Q: The target is a head-tail adaptor protein from Psychrobacter: MVKISRGKLNTPIGILRATTTQDDYGAVISTFAQVSQTFCEWLPLSANAVIQAHTEGMTITAKLHVDLQTDINQTDQIKNLNDGQIYELITVMPVPTDNKKIIICKVSHV

The starting binder is a nanobody, numbered sequentially along its chain: EVQLVESGGGLVQAGGSLRLSCVASGITISDQILAWYRQPPGNERDWVATIIGSLTFYADSVKGRFTVSRDNAKNTLYLQMNSLEPEDTATYYCWDVNDNIWGQGTLVTVSS

A: All structures and outcomes here are computed predictions, and none has been measured.

Q: In CDR2, G53 grazes target E56, S54 hydrogen-bonds to target Q52 and E56, and L55 rests against target A49, Q52 and A53. Is G53S+S54K+L55R predicted to hold the target more firmly?

A: No, less firmly, so the starting design remains the template. No reliable pose emerges, but two long, charged side chains may fit poorly against this target helix.

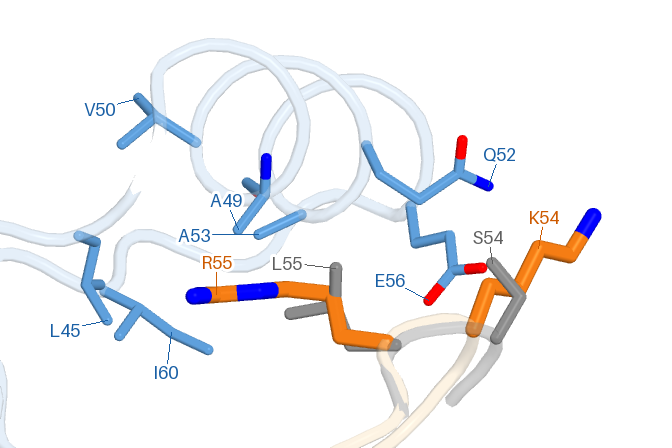
L55R and S54K laid onto the earlier pose near target A49, Q52 and E56, with old side chains gray, new ones orange and target residues blue. Here and below, any dashes link polar atoms that lie close in one sampled model; only those that persist from model to model count as bonds in the text.

Q: At the same three positions, does G53P+S54F+L55H make the modelled association less stable?

A: Yes, less stable, and the template stays. The pose is uncertain, though proline could distort the turn and the rings could crowd the helix.

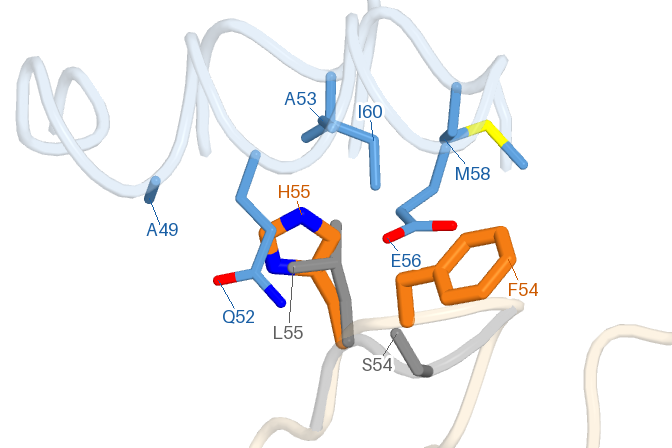
L55H and S54F beside target Q52, A53 and E56.

Q: I33, in CDR1, lies against target I90 and T91. Tell me whether I33G+L55M, which also replaces the leucine on the helix, affects predicted binding.

A: It seems to: binding weakens, and neither swap is kept. There is no dependable pose, but glycine presumably gives up the nonpolar contact at 33.

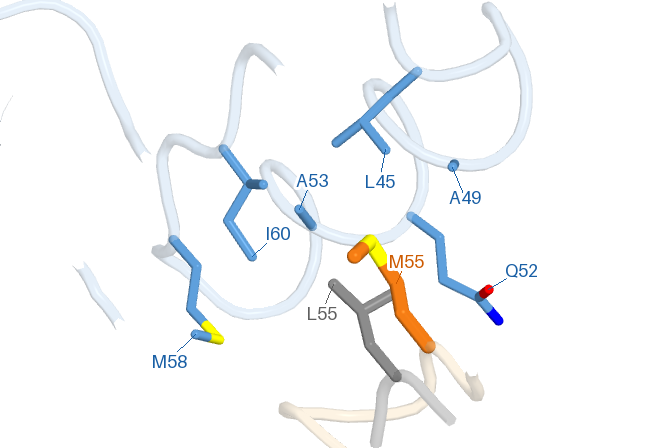
L55M near target A49, Q52 and A53.

Q: Also in CDR2, I52 touches target M58 and I90, and F57 touches target I104. Is I52K+L55I+F57M expected to bind more firmly?

A: No, far less firmly, so the template stands. With no trustworthy pose, one guess is that lysine brings a charge into a greasy patch.

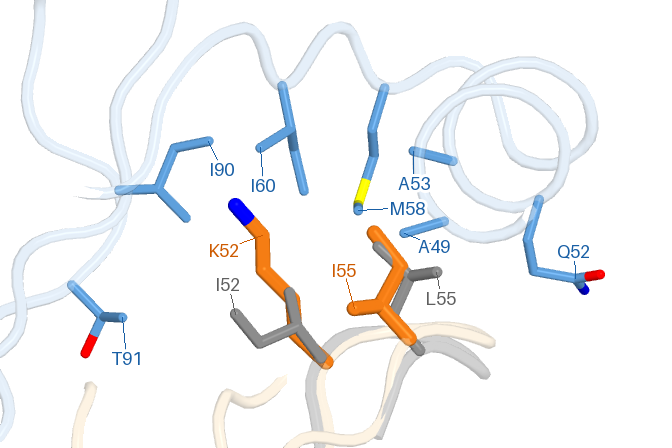
I52K and L55I laid onto the earlier pose near target A53, M58 and I90.

Q: D31 in CDR1 has no steady contact, while I33 meets the target's strand and L55 its helix. Does D31G+I33V+L55V destabilize the modelled complex?

A: No, it becomes much more stable, and this mutant is the new template. G31 has no steady contact either, V33 retains target T91, and V55 keeps the helix contacts while adding target I60. The shorter valine may seat the loop more snugly, though the three swaps share the credit.

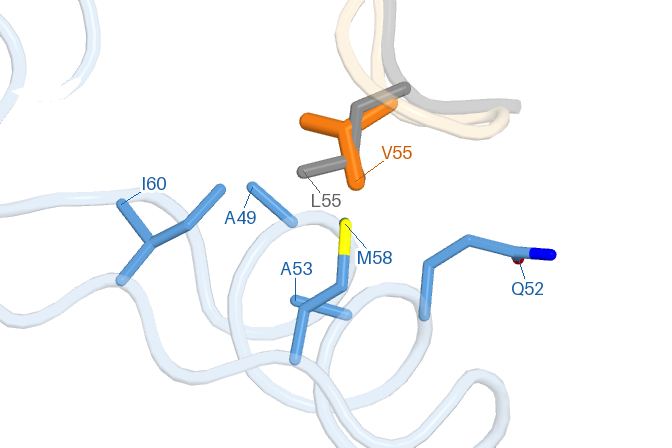
L55V among target A49, Q52, A53 and I60.

Q: T50 in CDR2 sits on target M93, S54 bonds to target Q52 and E56, and N100 in CDR3 has no steady partner. Does T50I+S54G+N100Q affect predicted binding?

A: It seems to: binding improves, and all three carry forward. I50 covers target T91 and M93, G54 bonds to target Q52 through its backbone, and Q100 brushes target Q74. Binder V33 gains target M58, and W47 forms a backbone bond with target P94 as Y37 and W95 lose their contacts there. Better nonpolar coverage may outweigh the lost bonds, including those to target E56.

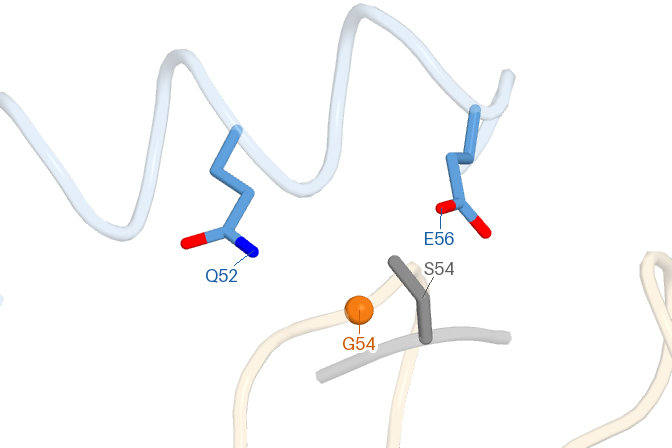
S54G beside target Q52 and E56.

Q: S30 skims target E56 and M58, V33 leans on target M58, and I52 now meets target I90 and I104. Is S30D+V33E+I52L predicted to grip more firmly?

A: No, far less firmly, and the template is unchanged. The pose is unresolved, but the new acids could be repelled by target E56 or poorly accommodated beside the methionine.

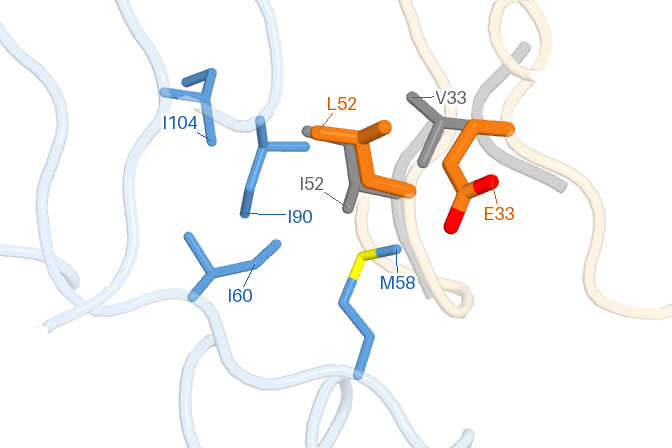
I52L and V33E near target M58, I90 and I104.

Q: G31 just reaches target M58, and F57 lies against target L45, K63 and I104. Does G31V+F57V make the computed association less stable?

A: Yes, much less stable, so both are dropped. No convincing pose results; valine is probably too small to replace the ring, and may also constrain CDR1.

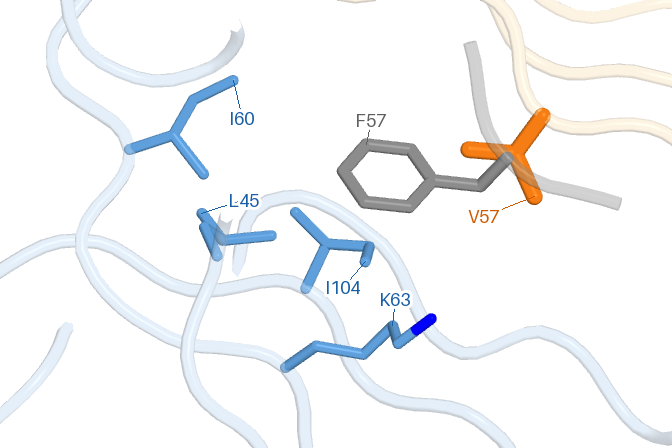
F57V near target L45, K63 and I104.

Q: Q32 in CDR1 grazes target M58, and V97 in CDR3 rests on target T91. Tell me whether Q32Y+V97N affects modelled binding.

A: It seems to: binding improves, making this the template. Y32 still only grazes target M58, but N97 hydrogen-bonds to target T91 and the backbone of target I90. Binder Q100 gains a bond to target Q74, while F57 loses target K63. An amide likely suits the polar groups along this strand.

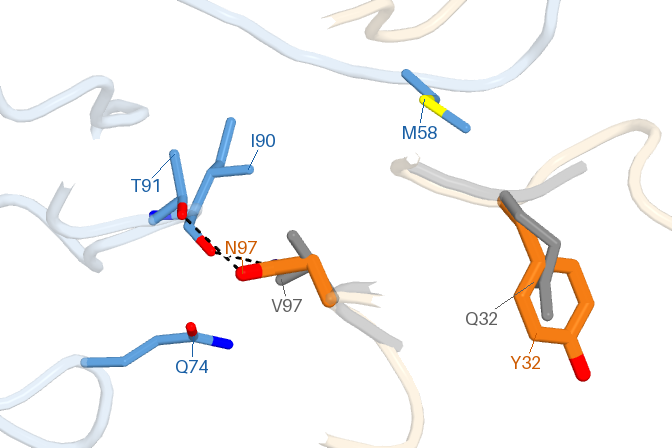
V97N and Q32Y with target M58, Q74, I90 and T91.

Q: G53 lightly touches target Q52, A53, E56 and M58, and F57 contacts target L45 and I104. Is G53R+F57Y predicted to bind more firmly?

A: No, far less firmly, and the template stays. The pose is uncertain, but arginine may lack room, and tyrosine's hydroxyl may lack a partner.

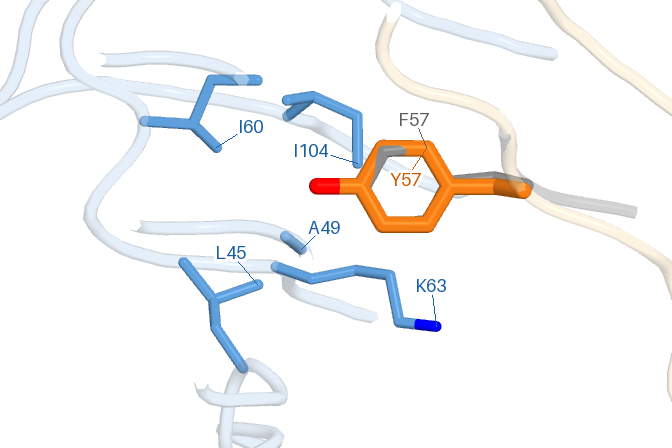
F57Y near target L45, K63 and I104.

Q: G31 brushes target M58, V33 contacts target M58 and I90, and N97 bonds to target I90 and T91. Does restoring their starting residues, G31D+V33I+N97V, lower predicted stability?

A: Yes, so the template keeps its residues. D31 still brushes target M58, I33 loses target I90, and V97 merely rests on target T91. Binder Q100 also loses its bond to target Q74, so the missing CDR3 hydrogen bonds plausibly contribute.

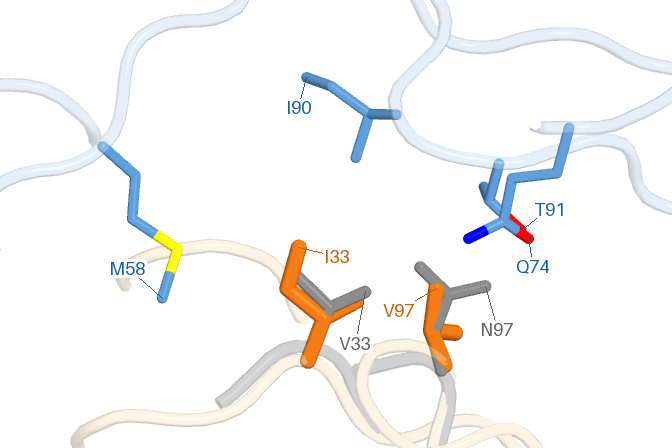
N97V and V33I with target M58, Q74, I90 and T91.

Q: I50 covers target T91 and M93, and V55 meets the helix and target I60. Does I50E+V55S affect computed binding?

A: It seems to: binding weakens greatly, and neither is kept. E50 retains its contacts and bonds to target T91, while S55 bonds to the backbone of target A49 but loses target I60. The new hydrogen bonds probably cannot repay burying polar groups on largely nonpolar surfaces.

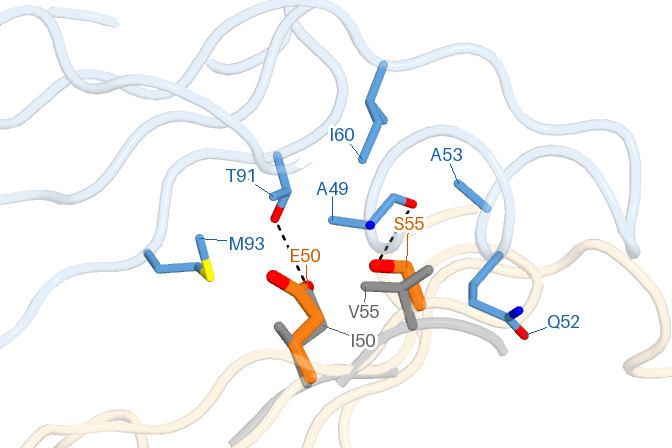
V55S and I50E with target A49, I60, T91 and M93.

Q: Y32 skims target M58, I50 spans target T91 and M93, and G53 sits near the helix. Is Y32N+I50V+G53A expected to hold more firmly?

A: No, less firmly, leaving the template in place. A53 of the binder contacts target A53 and M58, but N32 has no steady partner and V50 loses target T91. Reduced coverage at 32 and 50 may be the cost, or the turn may prefer glycine.

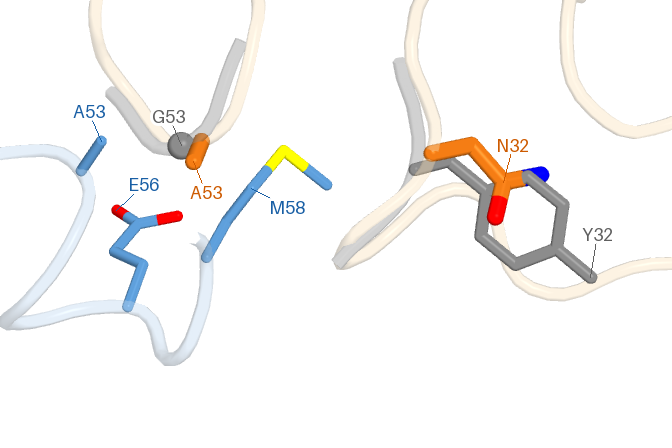
G53A and Y32N near target A53, E56 and M58.

Q: With Y32 near target M58 and I52 on target I90 and I104, does Y32N+I52L destabilize the modelled association?

A: Yes, and the template stands. N32 again lacks a steady contact, and L52 trades target I90 for M58. Binder I50 loses target T91, V55 loses target I60, and R70 loses its salt bridge to target E56. Leucine's different branching may shift CDR2, though Y32N could also matter.

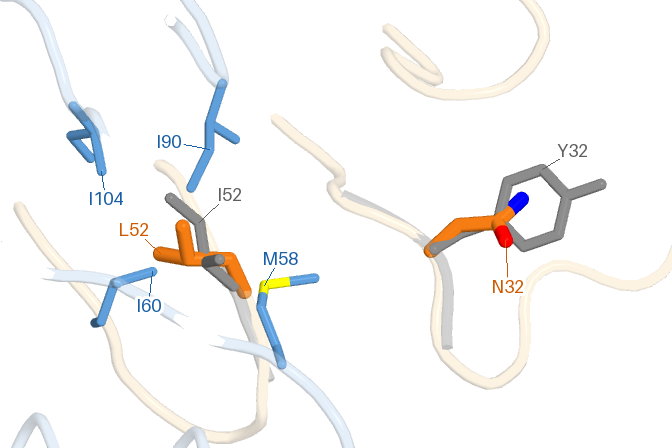
I52L and Y32N near target M58, I90 and I104.

Q: I50 lies on target T91 and M93, and F57 on target L45 and I104. Tell me whether I50Q+F57L affects predicted binding.

A: It seems to: binding weakens sharply, so both are dropped. Q50 keeps only target M93, and L57 only target I104. Both nonpolar patches appear less well covered.

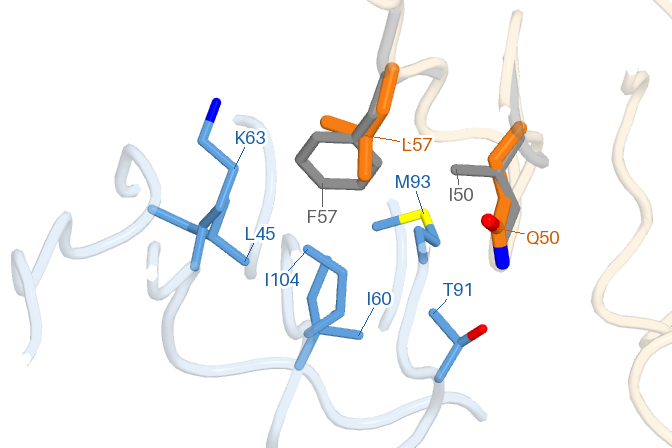
F57L and I50Q with target L45, T91, M93 and I104.

Q: Y32 grazes target M58, while V55 touches target A49, Q52, A53 and I60. Is Y32W+V55L predicted to bind more firmly?

A: No, far less firmly, and the template stays. W32 finds no steady contact, and L55 keeps the helix but misses target I60, as it did at the start. That suggests valine fits better, although tryptophan may share the blame.

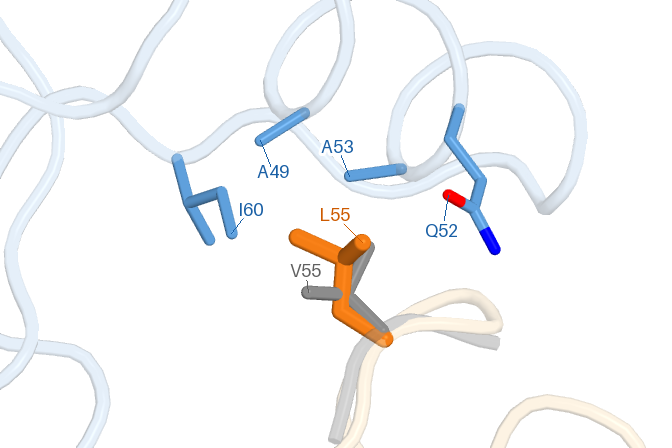
V55L beside target A49, Q52, A53 and I60.

Q: Which design comes out best overall?

A: The one carrying D31G+Q32Y+I33V+T50I+S54G+L55V+V97N+N100Q, with a confidently modelled interface and far better predicted binding than the start: EVQLVESGGGLVQAGGSLRLSCVASGITISGYVLAWYRQPPGNERDWVAIIIGGVTFYADSVKGRFTVSRDNAKNTLYLQMNSLEPEDTATYYCWDNNDQIWGQGTLVTVSS

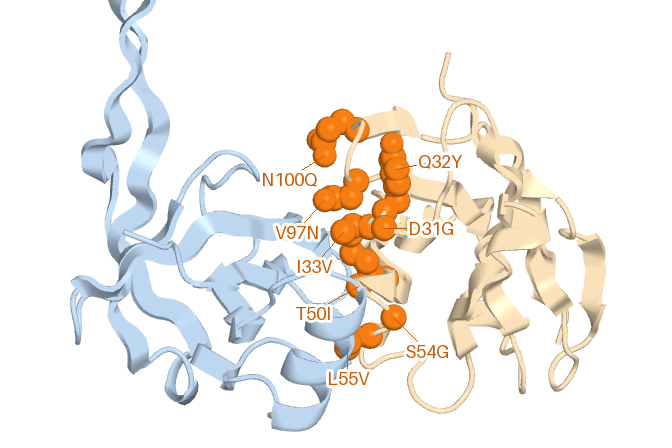
The final complex, with the target pale blue, the binder pale orange and side chains that differ from the start as orange spheres.

Q: What does this target want from a binder?

A: The predictions favor a closely fitted nonpolar core, though no swap appears alone, so single-position preferences are inferences. Framework W47 covers target M93, V95 and I102. Branched V33, I50 and I52 cover target M58, I90, T91, M93 and I104, while the F57 ring spans target L45 and I104. At the helix, they favor glycines at binder 53 and 54 and a compact valine at 55 that also reaches target I60.

Polar partners surround that core. Binder N97 bonds to target I90 and T91, Q100 to target Q74, and D46 to target T97, while D60 and R70 form salt bridges with target K100 and E56. The predictions argue against charged or polar swaps at binder 33, 50, 52 and 55, bulk at 53 and 54, and replacing F57.